Q: What chemical problem does this site on pyridoxamine 5'-phosphate oxidase, from a Chloroflexota bacterium, pose for a binder?

A: It mixes tryptophan, tyrosine and proline with polar and charged groups. A binder has to cover greasy surface while finding partners for the polar atoms it takes out of water. All structures and outcomes here are model predictions, and experiments might show something different.

Q: The target sequence is: MNVISTEAQKRLETEQNIWMGSVRPDGRPHLAPIWFVWEAGKIYVSTDPKSVKAHNIQSNPRVVMALESGLKPVICEGSAETVSAPWPEEIIAAFLKKYEWDITKEEQYNQLIAITPDRWLVW

The starting design, a 63-residue minibinder, is: MTEYERAMDEIYAAIRAGDLALARRLAMNLLQELADEDDRNDEEARRRRQRRFREVWELDEAL

In silico complex, binder last:
């Protein structure tokens, strides 16, 4: 796991959106914007279990995550896995703090995915 | 009324109610739904999805 700068960690804590890249079963890439939290060295997202990204990680857990700026990039490659309930209180609290979003009350966007980074490209 | 029009109506209703956190969440949800649409073999659908994505993205930025 690469160590990233304090500046990159702060951007992960504060920036609203991240692009999540995943690979379809036929090898075609998929990219979508999503809300996320950065906790304990991992990126967490909560999404629809019927979504393309949720299906993609079932057959290929490799993902790429990128913040919006191409001038000062924060990009990671990593592995995605679904987090079983009950979810860690720290993650629930992080989504509530960052987005005023209680993910435990979601009826649709209720698949919590943890992305473990294994390679960074940061400015 | 299409699913897109219903989703947009919900976003604007949240804005009118002053619930901007909900409005932002609904907008991000809609962006994800648009990113999932398959328009590979339909040029009109591709242009429509692109226009809708931009519309929602700009709305979210304004919130």
């Amino acid at each position: 796991m690469n160590v990233i700068s304090t500046e990159a960690q702060k951007r992960l804590e504060t920036e609203q959106n991240i692009w999540m890249g995943s690979v379809r079963p036929d090898g075609r890439p998929h990219l979508a914007p999503i809300w996320f939290v950065w906790e304990a060295g991992k990126i967490y997202v909560s999404t629809d279990p019927k979504s393309v990204k949720a299906h993609n990680i079932q057959s290929n857990p490799r993902v790429v995550m990128a913040l919006e700026s191409g001038l000062k990039p924060v990009i990671c490659e990593g592995s995605a896995e679904t987090v079983s309930a009950p979810w860690p209180e720290e993650i629930i609290a992080a989504f509530l703090k960052k987005y005023e979003w209680d993910i435990t009350k979601e009826e649709q966007y209720n698949q919590l995915i943890a992305i473990t980074p294994d390679r960074w490209l940061v400015w | 009324m299409t699913e897109y029009e219903r989703a947009m109506d919900e976003i604007y209703a949240a804005i009118r109610a002053g619930d901007l956190a909900l409005a932002r969440r609904l907008a991000m949800n809609l962006l994800q739904e648009l990113a999932d649409e398959d328009d590979r073999n339909d040029e009109e659908a591709r242009r429509r999805r692109q226009r809708r994505f931009r519309e929602v993205w700009e709305l979210d930025e304004a919130l």

Each substitution is made in the incumbent, the best design so far, and compared with it. What happens with arginine in place of the binder's Asp36?

A: The design ranks far lower. Asp36, in the binder's second helix, hydrogen-bonds to the target's His30 and the backbone of Val52, and rests against that valine. With arginine, the complex cannot be placed reliably. A long, positive side chain probably cannot stand in for a compact hydrogen-bond acceptor.

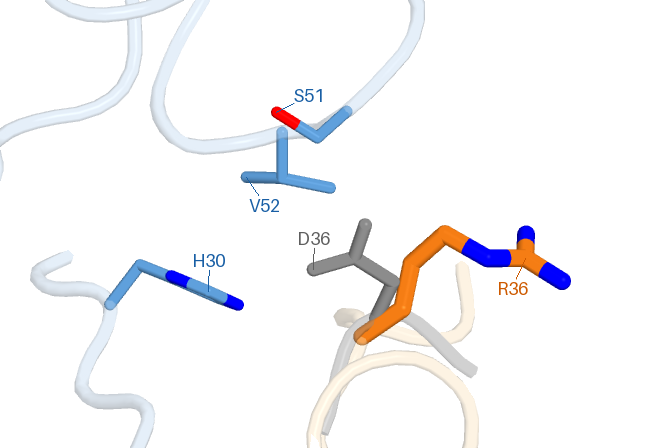
Arginine in place of Asp36, overlaid on the earlier design's pose, with the old side chain gray, the new one orange and the target's His30, Ser51 and Val52 blue. These views use one predicted model apiece and draw its polar contacts as dashes; the discussion ignores those that don't recur across predictions.

Q: And isoleucine in place of Asp36?

A: It is expected to be a much weaker binder, again with an uncertain pose. Isoleucine could suit the target's Val52, but its side chain makes no hydrogen bonds, so it would presumably leave the aspartate's partners unsatisfied.

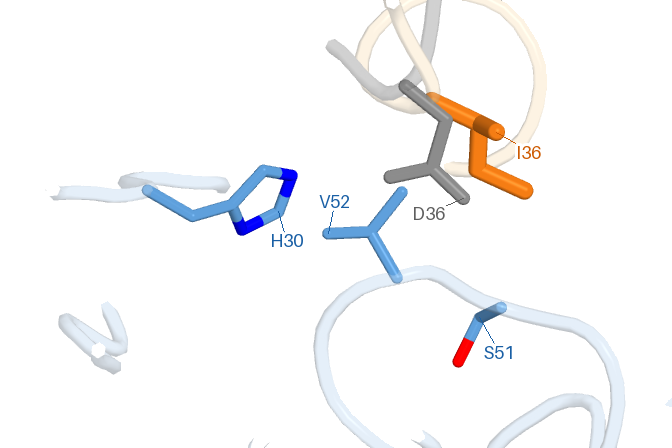
Isoleucine in place of Asp36, near the target's His30, Ser51 and Val52.

Q: What about aspartate in place of the binder's Glu33?

A: This is predicted to be strongly deleterious. Glu33, in the second helix, hydrogen-bonds to the target's Gln108 and Tyr109 while sitting near the like-charged Asp48. The shorter aspartate keeps the Tyr109 bond and the charge conflict but loses Gln108. Contacts shift elsewhere too, with the binder's Trp57 leaving the target's Pro33 and Glu68, so the cause may be more than local.

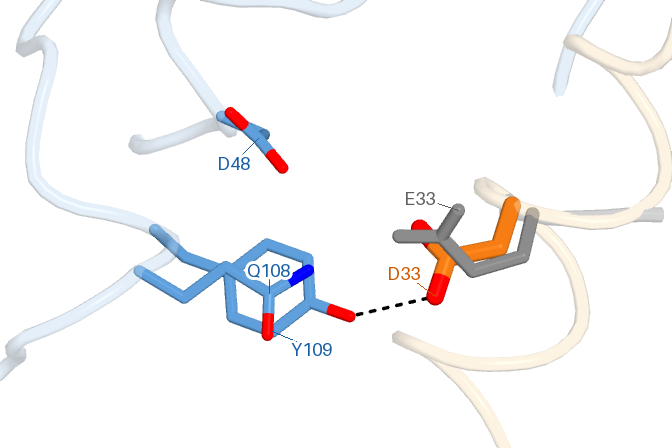
Aspartate in place of Glu33, with the target's Asp48, Gln108 and Tyr109.

Q: How does isoleucine in place of the binder's Ala35 fare?

A: It ranks much lower. Ala35 lies against the target's Ala32, and its backbone hydrogen-bonds to His30. No dependable arrangement emerges with isoleucine, whose branched bulk plausibly keeps the second helix from coming so close.

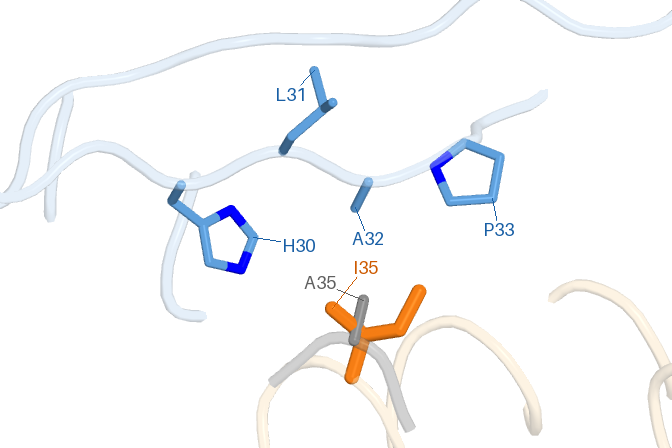
Isoleucine in place of Ala35, beside the target's His30, Leu31, Ala32 and Pro33.

Q: What does valine in place of the binder's Asn29 do?

A: A much weaker binder is expected. Both side chains touch the target's Tyr109, but with valine the binder's Gln32 loses its hydrogen bond to the target's Thr47, and the binder's Glu33 loses its bond to Gln108. Valine, branched close to the backbone, may unsettle this part of the second helix without reaching anything new.

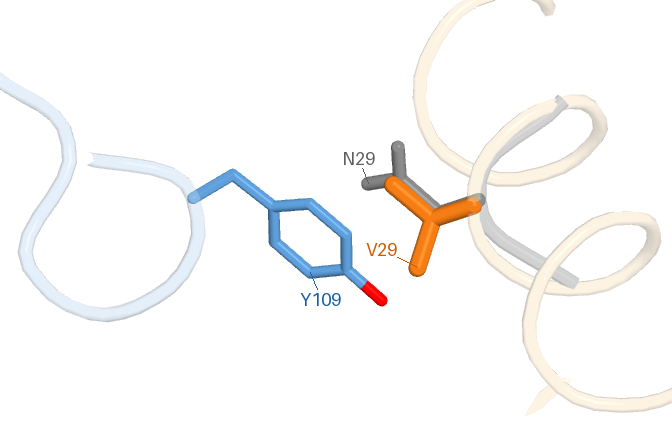
Valine in place of Asn29, next to the target's Tyr109.

Q: And phenylalanine in place of Asn29?

A: The design ranks higher and becomes the incumbent. Where asparagine meets only the target's Tyr109, the ring also reaches Trp101 and Glu106. Filling this aromatic corner seems to outweigh the loss of a salt bridge between the binder's Arg25 and that glutamate. Given the valine result, reach and shape probably matter more than greasiness alone.

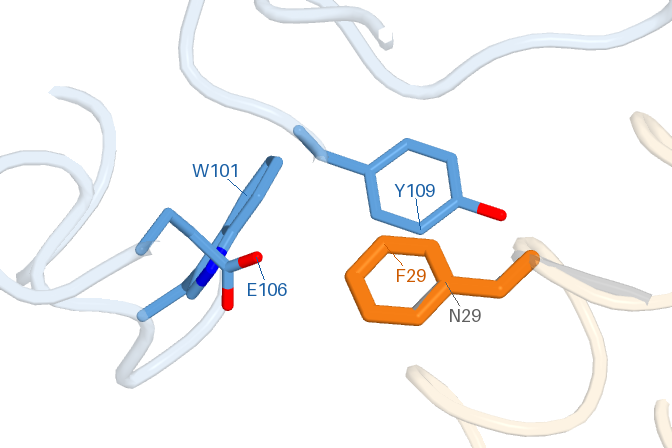
Phenylalanine in place of Asn29, among the target's Trp101, Glu106 and Tyr109.

Q: With Phe29 carried forward, what comes of glutamate in place of the binder's Asp36?

A: The substitution is predicted to be deleterious. Glutamate keeps the bond to the target's Val52 backbone, touches Ser51 and gains a salt bridge with Lys53, but gives up His30. The longer arm apparently overshoots the histidine, and the new charge pair does not compensate.

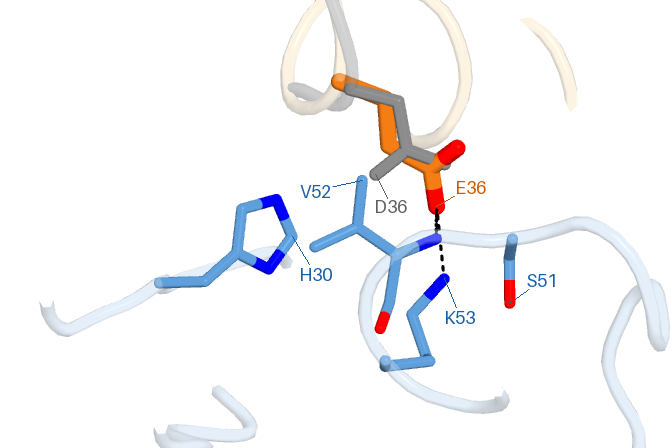
Glutamate in place of Asp36, with the target's His30, Ser51, Val52 and Lys53.

Q: What about tryptophan in place of the binder's Arg40?

A: That ranks lower. Arg40, in a loop, leans on the target's Arg28 despite their shared charge. Tryptophan removes the repulsion but only grazes Arg28. Farther away, the binder's Phe53 parts from the target's Trp19, among other losses, so the bulky ring may disturb how the binder sits.

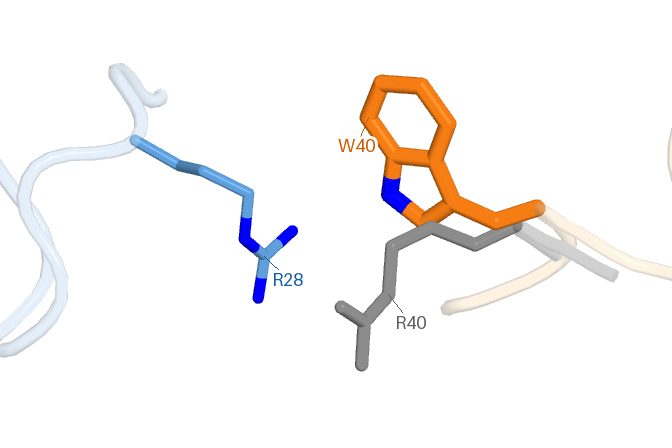
Tryptophan in place of Arg40, near the target's Arg28.

Q: How does asparagine in place of the binder's Ala35 compare?

A: It is expected to be a weaker binder. Asparagine still touches the target's Ala32 and hydrogen-bonds to His30, and it adds a bond to the target's Leu31 backbone. However, the binder's Phe53 and Trp57 lose the target's Trp19 and Asn17, respectively. As with isoleucine, the extra volume may cost more than it brings.

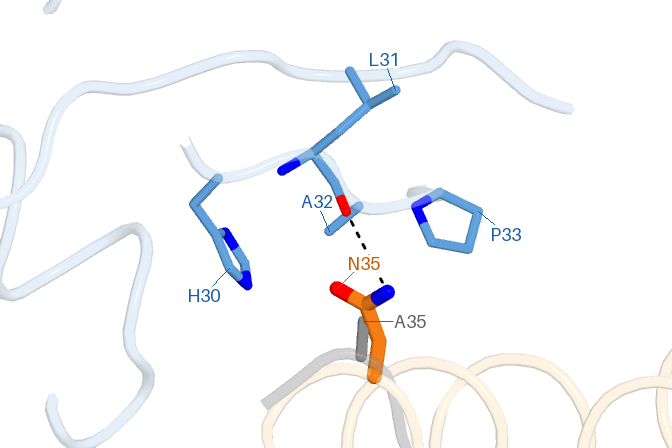
Asparagine in place of Ala35, beside the target's His30, Leu31, Ala32 and Pro33.

Q: And aspartate in place of the binder's Glu5?

A: The prediction is neutral, and the incumbent stays. Neither acid makes lasting contact with the target from this spot in the first helix, so there is probably little to gain or lose.

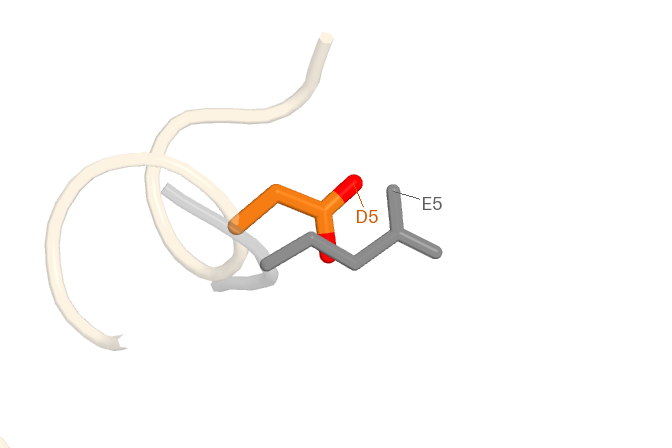
Aspartate in place of Glu5, with no target residue close enough to draw.

Q: What happens with tyrosine in place of the binder's Asp60?

A: This is predicted to be beneficial, and the design becomes the incumbent. Asp60, in the third helix, hydrogen-bonds to the target's Gln16. Tyrosine trades that for Asn17 and Trp35, lying against both and hydrogen-bonding to both. A ring with a polar tip seems well matched to this mixed surface, even though the binder's Leu31 and Trp57 give up some contacts.

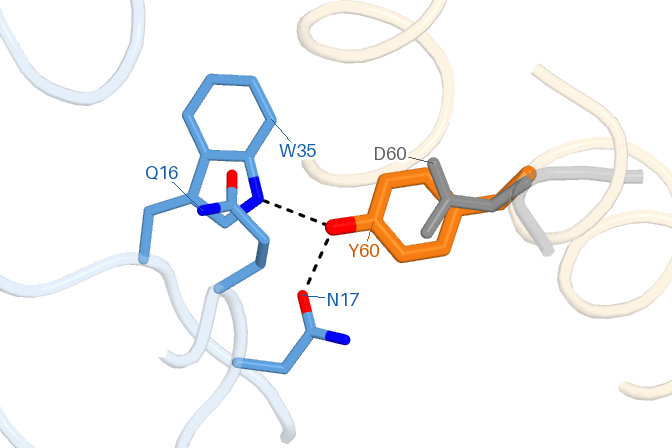
Tyrosine in place of Asp60, with the target's Gln16, Asn17 and Trp35.

Q: In the design with Phe29 and Tyr60, what does lysine in place of the binder's Arg25 do?

A: It ranks about the same and is not kept. Either side chain extends from the second helix along the target's Trp35 and Trp101. Lysine also forms a salt bridge with Glu106, with no evident benefit, perhaps because water competes for the charges.

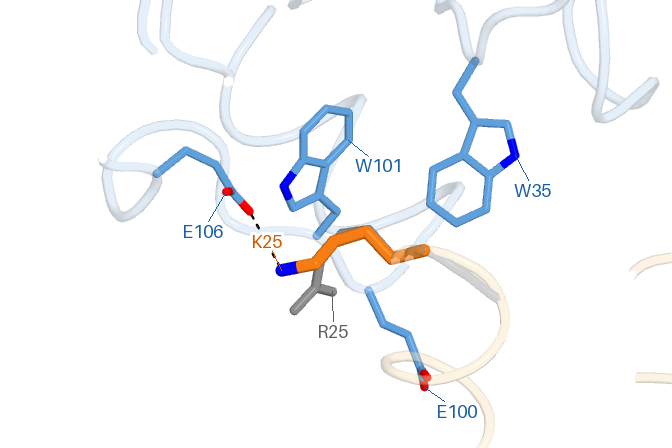
Lysine in place of Arg25, with the target's Trp35, Glu100, Trp101 and Glu106.

Q: And tyrosine in place of the binder's Arg40?

A: The ranking hardly moves, so arginine stays. Tyrosine has no persistent target contact, shedding both the touch and the repulsion at the target's Arg28. That contact therefore looks dispensable, and losing it is unlikely to explain the tryptophan result.

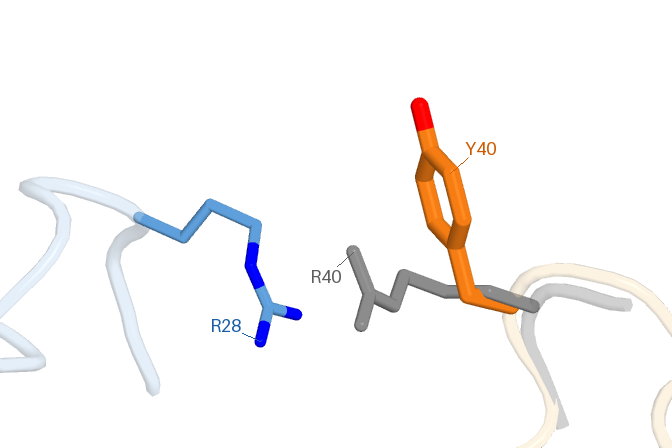
Tyrosine in place of Arg40, near the target's Arg28.

Q: What about glycine in place of the binder's Asp36?

A: The design ranks lower. Glycine scarcely reaches the target's His30 and Val52, and the aspartate's hydrogen bonds disappear. So do those from the binder's Gln32, Glu33 and Ala35 to the target's Thr47, Gln108 and His30, respectively. Aspartate may anchor this whole stretch, though glycine's flexibility could also loosen the helix.

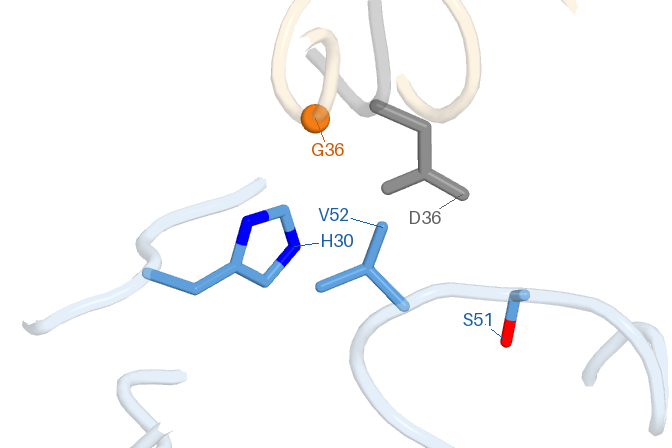
Glycine in place of Asp36, near the target's His30, Ser51 and Val52.

Q: How does isoleucine in place of the binder's Glu33 fare?

A: It is predicted to be neutral and is not adopted. Isoleucine only brushes the target's Tyr109, giving up the hydrogen bonds there and at Gln108, but it also ends the charge conflict with Asp48. These effects may cancel, whereas aspartate, in an earlier background, keeps the conflict while losing a bond.

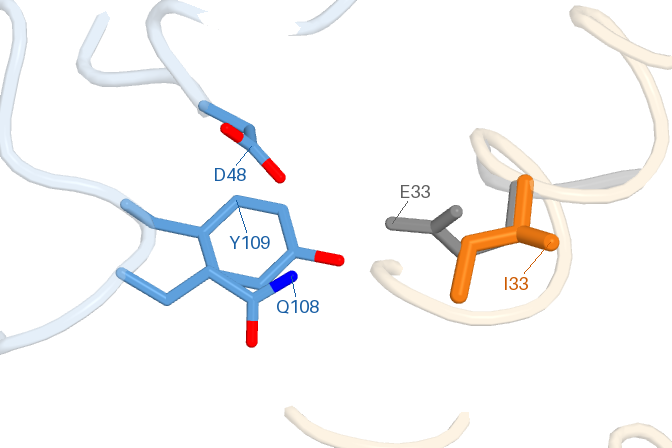
Isoleucine in place of Glu33, with the target's Asp48, Gln108 and Tyr109.

Q: And isoleucine in place of the binder's Glu61?

A: It ranks level with the incumbent, which stays. Glu61, in the third helix, is near the target's like-charged Glu68, while isoleucine finds no stable partner. The repulsion is presumably too mild to matter.

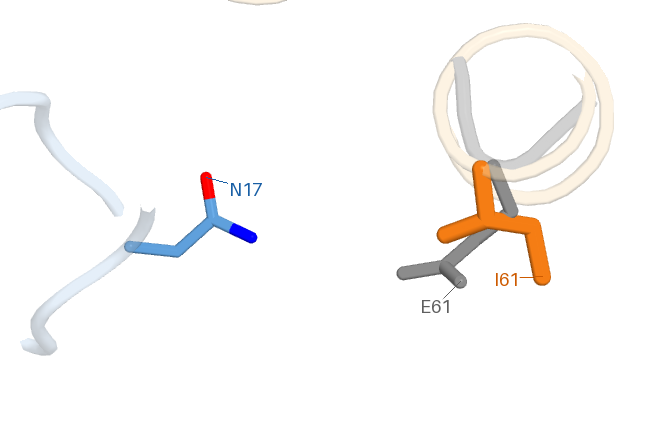
Isoleucine in place of Glu61, with the target's Asn17.

Q: Which design is best overall?

A: The one with phenylalanine in place of Asn29 and tyrosine in place of Asp60. It ranks far higher than the start, and its interface is predicted with confidence.

Its sequence is: MTEYERAMDEIYAAIRAGDLALARRLAMFLLQELADEDDRNDEEARRRRQRRFREVWELYEAL

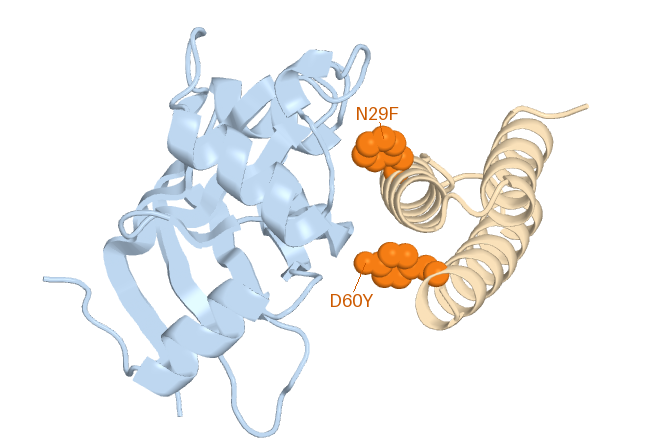
The final complex, with the target pale blue, the binder pale orange and the side chains that differ from the start as orange spheres.

Q: What does this target want from a binder?

A: The predictions favor aromatic side chains where they can meet the target's own rings: phenylalanine at binder position 29, against Trp101 and Tyr109, and tyrosine at 60, against Asn17 and Trp35. Near the target's His30 they favor a close fit, with a small alanine at 35 and, at 36, an aspartate that bonds to both the histidine and the Val52 backbone.

The binder's Met28, Phe53 and Trp57 cover the surface around the target's Pro33, and the binder's Gln32 bonds to the target's Thr47 and Lys53, although no substitution tests these directly. Binder positions 5, 25 and 61 tolerate the replacements tried.

The predictions argue against bulk at 35, a change of length or charge at 36, valine at 29, aspartate at 33 and tryptophan at 40. Nor do they reward a design simply for adding a salt bridge or removing a like-charge pair.